# Changing a nanobody against Lysophospholipase L1

The starting design is a nanobody (VHH) modelled against Lysophospholipase L1 from Oscillospiraceae. It sits across several helices and the loops and strands beside them, with CDR1 and CDR2 making most of the contact.

Target sequence: MKRLTQIQVLGDSVLKGVQVDPATNRYITKNEIDIPALEREFGLVVRNQSHFGATCVKGARLLDRLLSRAEPCDAVVMDFGGNDCDYTWPEIAADPAGTHQPHVPPTEFKERYRTMIRKIQERDMVPVLVTLPPLEPQRFFDWWCKDLDQPAVRRWLGGISNIYAHQEHYSRIVEQVAREEGAALVDVRGTFLNHGHLETLICADGTHPNSAGQELITQAFREFGLRWEKALRQQTA

Starting nanobody: QVQLVESGGGLVQAGGSLRLSCAASGFTHPPFFMYWYRQAPGKEREWVAAISIFLDDIEYADSVKGRFTISRDNAKNTVYLQMNSLKPEDTAVYYCYVRRSRDYWGQGTQVTVSA

Here is the predicted structure of the unmutated complex.
Amino acid sequence: MKRLTQIQVLGDSVLKGVQVDPATNRYITKNEIDIPALEREFGLVVRNQSHFGATCVKGARLLDRLLSRAEPCDAVVMDFGGNDCDYTWPEIAADPAGTHQPHVPPTEFKERYRTMIRKIQERDMVPVLVTLPPLEPQRFFDWWCKDLDQPAVRRWLGGISNIYAHQEHYSRIVEQVAREEGAALVDVRGTFLNHGHLETLICADGTHPNSAGQELITQAFREFGLRWEKALRQQTA
Amino acid sequence: QVQLVESGGGLVQAGGSLRLSCAASGFTHPPFFMYWYRQAPGKEREWVAAISIFLDDIEYADSVKGRFTISRDNAKNTVYLQMNSLKPEDTAVYYCYVRRSRDYWGQGTQVTVSA
Repeated sequence: MKRLTQIQVLGDSVLKGVQVDPATNRYITKNEIDIPALEREFGLVVRNQSHFGATCVKGARLLDRLLSRAEPCDAVVMDFGGNDCDYTWPEIAADPAGTHQPHVPPTEFKERYRTMIRKIQERDMVPVLVTLPPLEPQRFFDWWCKDLDQPAVRRWLGGISNIYAHQEHYSRIVEQVAREEGAALVDVRGTFLNHGHLETLICADGTHPNSAGQELITQAFREFGLRWEKALRQQTA
Repeated sequence: QVQLVESGGGLVQAGGSLRLSCAASGFTHPPFFMYWYRQAPGKEREWVAAISIFLDDIEYADSVKGRFTISRDNAKNTVYLQMNSLKPEDTAVYYCYVRRSRDYWGQGTQVTVSA
């Protein structure tokens, strides 16, 4: 079994390490995900190409560029879904009785992930998918809809809990497509849920993990790395 | 060159047991998941079970839960299917399967369960 050492990360603001500065309420790239510690522990070289606002559509373009180059790569870590599942909330506020689609609808999101996984496997690389950290739905609504007709948005939503359920659906698609296509999975969402007290892990925007949440992301990747090394040792026993 | 080689099929009376094996070779990285499928005469191929390289990521089709056990030996890169309490409706060709950029199927092993 070949050791994985050259890692590319294609992700969004979560793996970019974006936070809300509580003093200013502005977005900052504080990035407390401890990639250097993971690199030291597992003997990795990680190139993180995560972008604020990225969907799997941008992810597919980044993957095509990566695959067109002759750079060493053993595994591709993919972290999408958070922007894919999102809506253009001002449009909903203006037309709450209308039909609105997420930026990348569920069927398209799943098929684009399937295509990306297969392209990685064609190059004899390991696709690694990442589940979505949970949202805090009340903070999400308060932050992203603060200047909108909130009663209109609530009429369309049917309930604040549907913000959480909708994003959870996308995280379950990630799990499903990874299983169906034989891809590896880092269960960030499960790590957050097992910790509990979600309100202590998420920034004021209800979306981005804070410092404690970013420590849990590091922990989820470390747990995956340990399980991978165990499997590697079992192959050589 | 990738190969999946099943063995362990045969004829058994209802209520009996069989253990299937599938050895995988030719992969530069071991498959993350390995799968069992089966195809009864005149029917479509159906999924039976899956196991990951981590060994504790296991799923079964509802029709076999509690009767079949999937396991995997990472040192041999081999997946097993222990089939207990066999029924005539379990009669099928059983296939080892790996999903990568393309489908990899073994040649299959016949399991026949007589009444």

Numbering runs sequentially along each chain, with no antibody scheme. The binder's F32 and F54 meet a hydrophobic patch around the target's W228, and its F33 and Y35 lie by the target's R179. Salt bridges join binder D56 to target R227 and binder R99 to target E181.

All structures and outcomes here are computed predictions about the interface, not measurements. Every change is in the binder, and each mutant is compared with the baseline, the best design up to that point.

## F33→W/F54→L/L55→V

Q: What does F33→W/F54→L/L55→V do to predicted binding?

A: Predicted binding is far weaker, and the baseline stays. Originally F33 lies against target R179 and G182, F54 rests on target F224, R227 and W228, and L55 grazes target Q234. The mutant cannot be placed reliably, so its contacts cannot show which change is responsible.

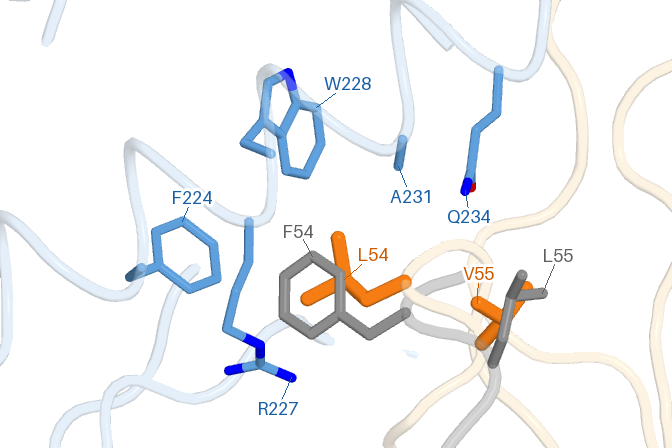
F54→L and L55→V near target F224, R227, W228 and Q234, with old side chains gray, new ones orange and target residues blue. In every panel, a dashed line is a polar contact in that particular model; the text follows the consensus of the predictions, so the two can differ.

## D56→G

Q: How does D56→G in CDR2 fare?

A: Predicted affinity falls sharply, and the change is dropped. Glycine has no carboxylate to pair with target R227, and it makes the backbone more flexible. Either effect could explain why the mutant finds no dependable position on the target.

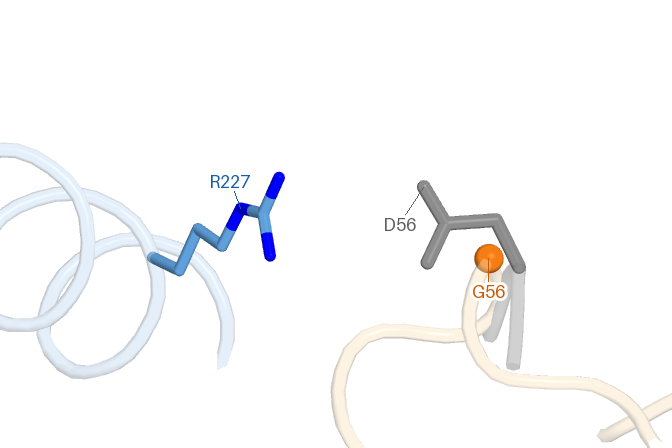
D56→G beside target R227.

## L55→R

Q: What follows from L55→R, which adds a charge to CDR2?

A: The mutant ranks about the same, so L55 stays. Leucine and arginine both only brush target Q234, which suggests that this side chain matters little in the starting pose.

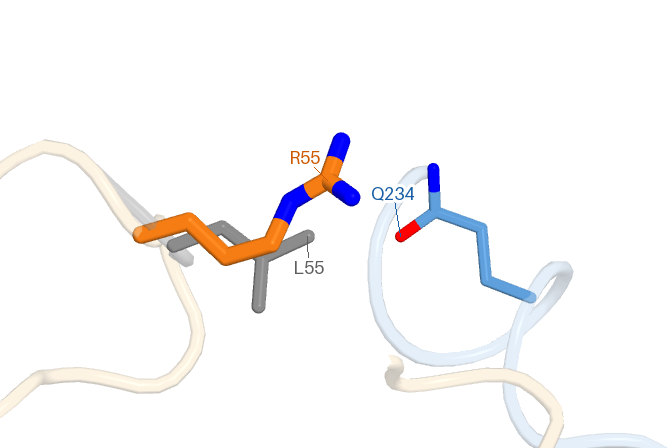
L55→R beside target Q234.

## H29→R/F32→L/S101→P

Q: Where does H29→R/F32→L/S101→P rank?

A: It ranks far worse and is set aside. In the baseline, H29 touches target K2, F32 covers target A183, A184 and W228, and S101 skims target Q121 and E122. The mutant's placement is uncertain. A positive charge near lysine, a lost aromatic ring and a proline constraining CDR3 are all possible causes.

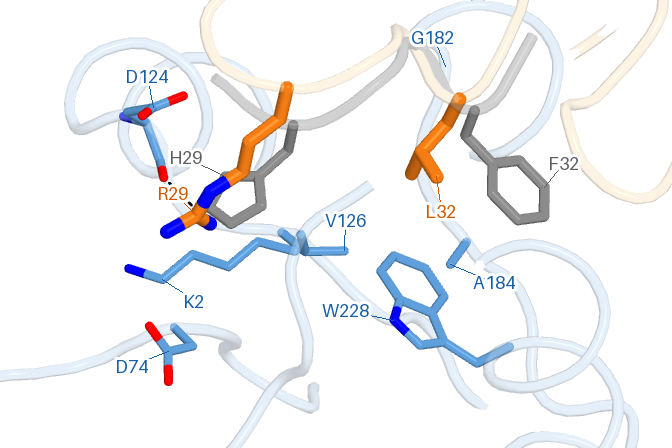
F32→L and H29→R with target K2, V126, A184 and W228.

## F54→L

Q: What happens with F54→L alone?

A: It is predicted to weaken binding greatly, and F54 stays. The ring lies against target F224, R227 and W228, whereas the leucine mutant has no trustworthy pose. Leucine is also hydrophobic, so the patch probably favors the size and flat face of phenylalanine. This change could by itself account for the first mutant's result.

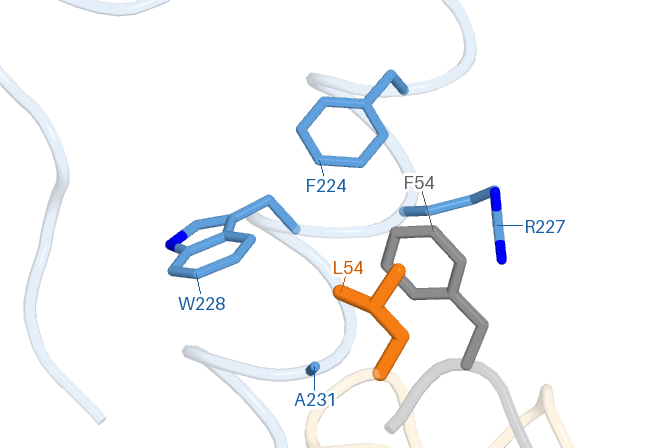
F54→L among target F224, R227, W228 and A231.

## H29→F/D56→G

Q: How does H29→F/D56→G compare with the baseline?

A: Predicted affinity is essentially unchanged, and neither change is kept. G56 gives up the salt bridge to target R227, while F29 retains the contact with target K2 and also reaches L4, D74 and V126. Since D56→G alone ranks far worse, the wider packing of F29 appears to offset that loss.

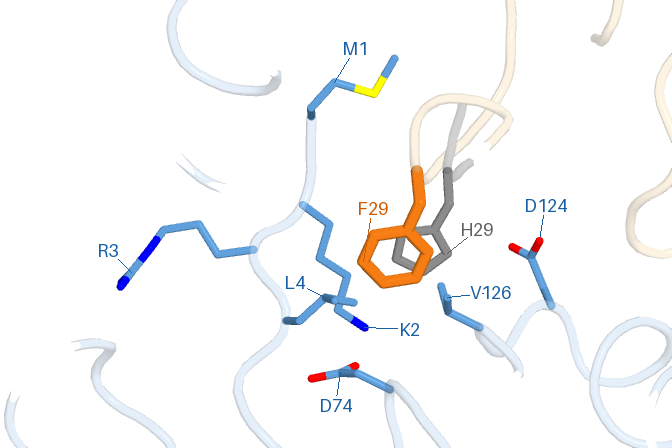
H29→F with target K2, L4, D74 and V126.

## F33→W/S101→N

Q: What is the effect of F33→W/S101→N?

A: Predicted affinity rises, and this mutant becomes the baseline. W33 keeps phenylalanine's contacts with target R179 and G182 and adds a hydrogen bond to the A183 backbone, which its ring NH makes possible. N101 settles against target E122, which serine hardly reached. Either change may contribute.

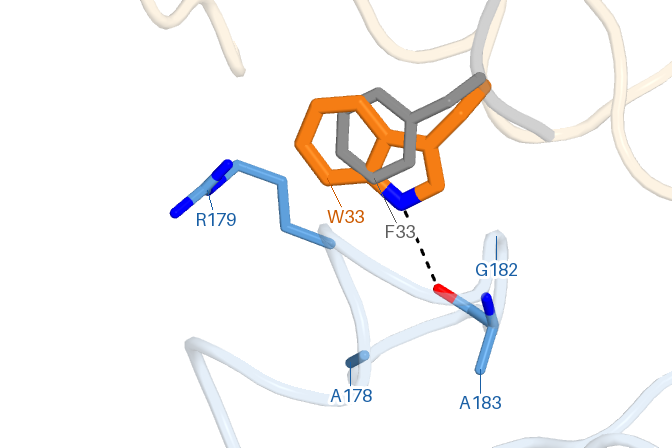
F33→W with target A178, R179, G182 and A183.

## F32→D

Q: How does the design respond to F32→D in CDR1?

A: Predicted binding is much weaker, so F32 is retained. In this baseline its ring sits against target A184, F224 and W228, but the mutant yields no reliable arrangement. Aspartate probably both removes that packing and brings a charge into a nonpolar site.

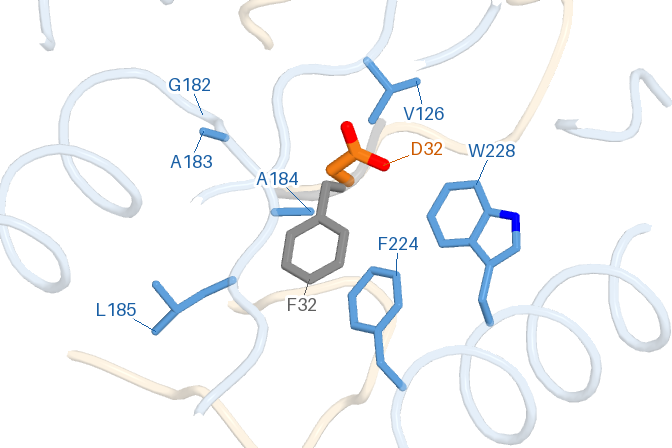
F32→D, laid onto the earlier design's pose, with target V126, A184, F224 and W228.

## H29→Y

Q: What comes of H29→Y?

A: The change is predicted to strengthen binding and is carried forward. Here H29 makes only glancing contact with target D124 and V126. Tyrosine lies against target L4 and V126 and hydrogen-bonds to the M125 backbone. As with phenylalanine earlier, a larger aromatic ring seems to fill this spot more fully.

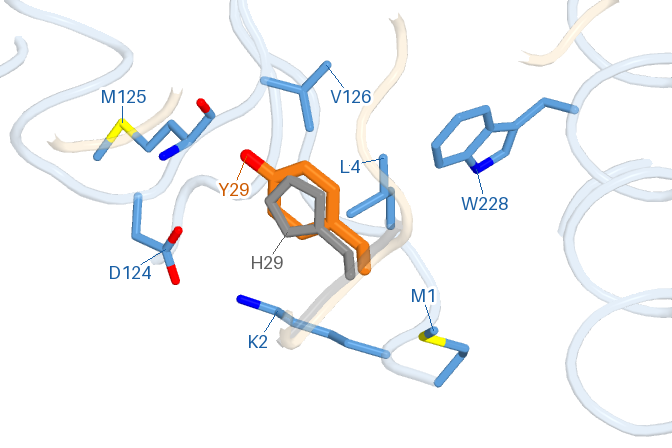
H29→Y with target L4, D124, M125 and V126.

## D56→G alongside Y29, W33 and N101

Q: With Y29, W33 and N101 in the binder, what does D56→G do?

A: The mutant ranks far worse, and D56 stays. The salt bridge to target R227 disappears, and binder P30 loses contact with target W228. The bridge seems to matter even with an aromatic residue at position 29, whose benefit this baseline already includes.

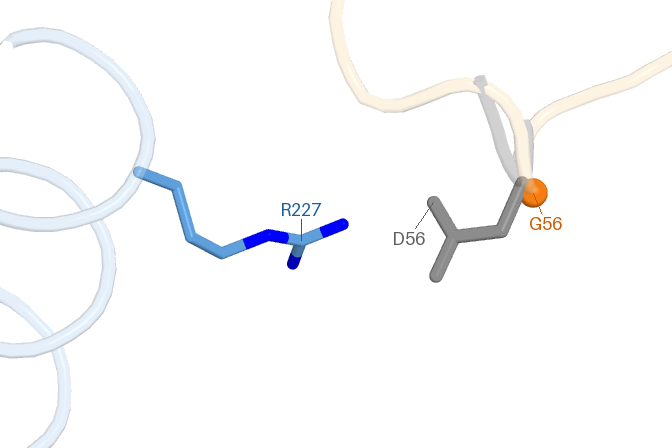
D56→G next to target R227.

## Y35→Q/S52→N/I58→T

Q: What is predicted for Y35→Q/S52→N/I58→T?

A: Predicted affinity falls steeply, and the baseline holds. Y35 hydrogen-bonds to the backbone of target R179 and G182, while Q35 keeps only the R179 bond. Positions 52 and 58 have no consistent target contact before or after. Binder W47 and A50 gain packing against target R179, but binder P30, N74 and R99 lose some elsewhere. These scattered shifts single out no one change.

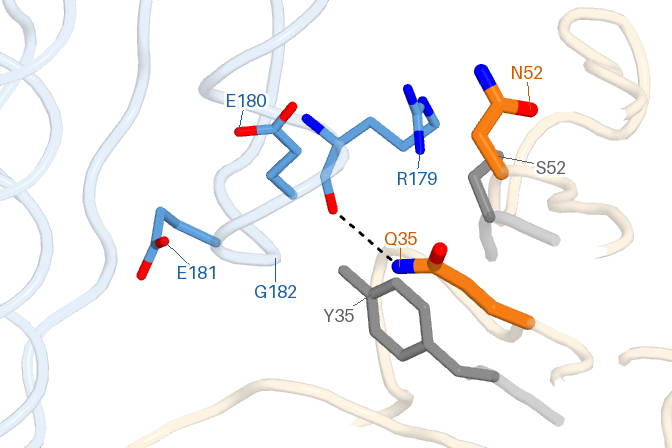
Y35→Q and S52→N with target R179, E180, E181 and G182.

## P31→L/Y35→Q/I58→T

Q: And how does P31→L/Y35→Q/I58→T turn out?

A: Predicted binding is stronger, and all three changes enter the baseline. Q35 again lacks tyrosine's bond to target G182, but it now lies along R179 and hydrogen-bonds to both its side chain and its backbone. L31 just reaches target Q235, where proline had no lasting contact, and T58 stays off the interface.

This mutant differs from the previous one only at positions 31 and 52. Replacing the proline may let CDR1 settle differently, though the absence of N52 could also matter.

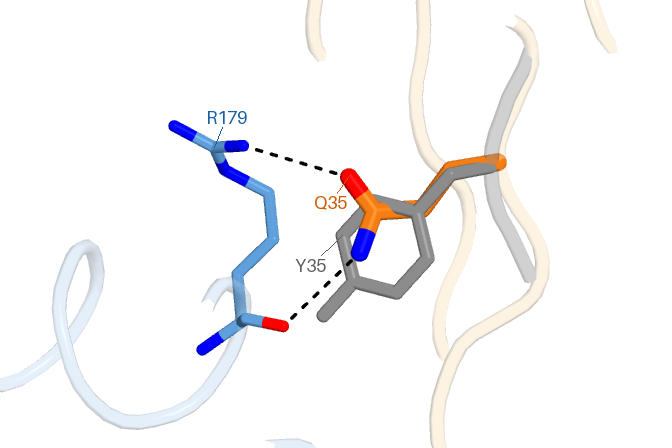
Y35→Q beside target R179, with the old binder laid onto the new pose.

## F27→L/W33→F/E59→M

Q: Which way, if any, does F27→L/W33→F/E59→M move the design?

A: It ranks worse and is not kept. L27 loosens the contact with target Q235. F33 still touches target A178 and R179 but cannot make tryptophan's hydrogen bonds to the A178 and A183 backbone. M59 replaces a salt bridge to target R179 with simple packing. Any of these losses could contribute.

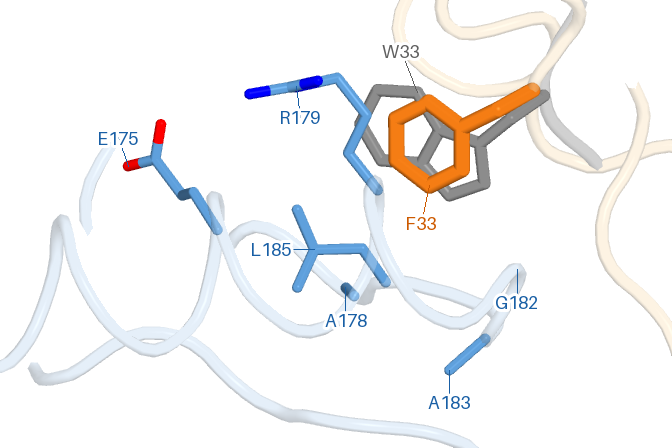
W33→F with target A178, R179, G182 and A183.

## S52→N/I53→L/D57→T

Q: What results from S52→N/I53→L/D57→T, all in CDR2?

A: Predicted affinity rises, giving a new baseline. The changed residues' own contacts explain little: N52 gains a faint touch on target L185, L53 keeps the backbone hydrogen bond to target R227, and position 57 remains out of contact.

The benefit may be indirect. Binder F32, W33 and F54 gain contact with target F224, L185 and R227 respectively, although F54 leaves target A184 and L185. N52 is evidently tolerated in this setting.

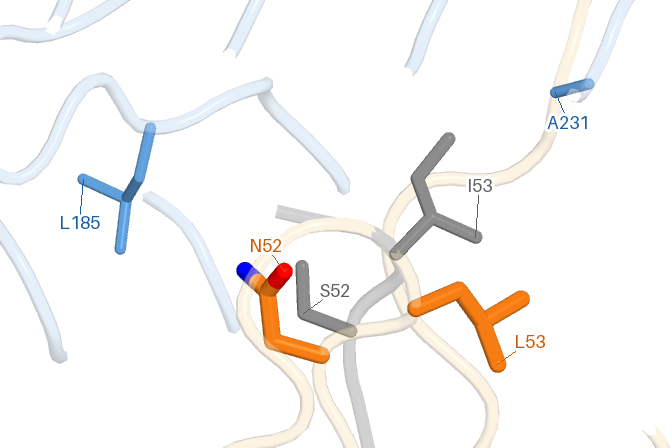
I53→L and S52→N with target L185 and A231.

## L53→Y/N101→M

Q: How does L53→Y/N101→M affect predicted binding?

A: The pair is predicted to weaken binding substantially and is discarded. Y53 leans on target A231 but loses the backbone hydrogen bond to R227. M101 still touches target Q121, without the backbone hydrogen bond that N101 made. The larger side chains may shift their loops, though their effects cannot be separated.

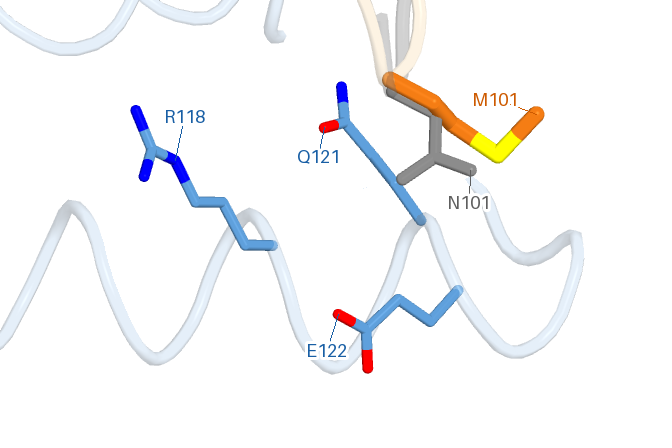
N101→M with target R118, Q121 and E122.

## W33→F/F54→L/N101→S

Q: Where does W33→F/F54→L/N101→S stand against the baseline?

A: Predicted binding is weaker, and the baseline remains. F33 loses the hydrogen bonds to target A178 and A183, along with contact with G182 and L185. S101 scarcely reaches target Q121. L54 keeps target F224 and W228 and its backbone bond to R227, but no longer packs against that arginine. This time a design with L54 holds a pose, perhaps because the surrounding interface offers more support.

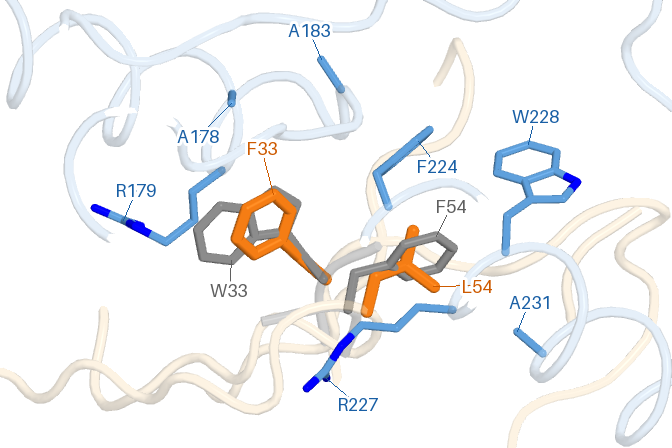
W33→F and F54→L with target A178, A183, F224, R227 and W228.

## The resulting design

The best design carries H29→Y/P31→L/F33→W/Y35→Q/S52→N/I53→L/D57→T/I58→T/S101→N. It ranks far better than the start, and its interface is predicted with confidence.

Final nanobody: QVQLVESGGGLVQAGGSLRLSCAASGFTYPLFWMQWYRQAPGKEREWVAAINLFLDTTEYADSVKGRFTISRDNAKNTVYLQMNSLKPEDTAVYYCYVRRNRDYWGQGTQVTVSA

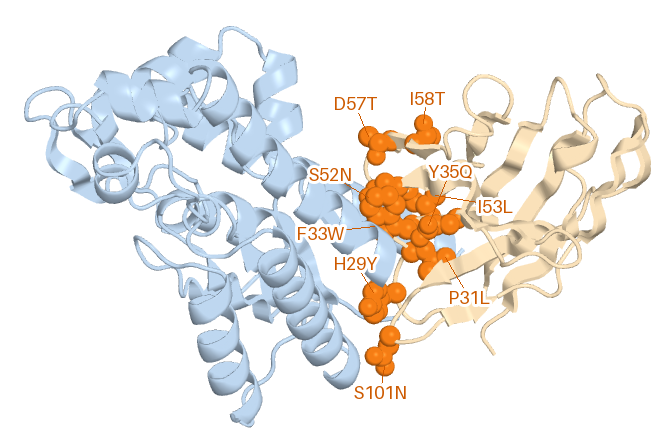
The whole final complex, with the target pale blue, the binder pale orange and side chains that differ from the start as orange spheres.

## What this target wants from a binder

The predictions favor aromatic rings at binder positions 32 and 54, against target F224 and W228, and a large aromatic such as tyrosine at 29, beside target V126. They also favor aspartate at 56 to pair with target R227. Comparisons differing by a single change support each of these.

Around target R179, the favored design has tryptophan at 33 to pack and hydrogen-bond to the target backbone, glutamine at 35 for further hydrogen bonding, and glutamate at 59 for a salt bridge. Its L53 and N101 preserve backbone bonds to target R227 and Q121. These preferences come from combined changes and are less certain, especially Q35, which appears in both a better and a far worse mutant.

The predictions argue against a negative charge at 32, leucine in place of the ring at 54, glycine at 56, and tyrosine at 53 combined with methionine at 101.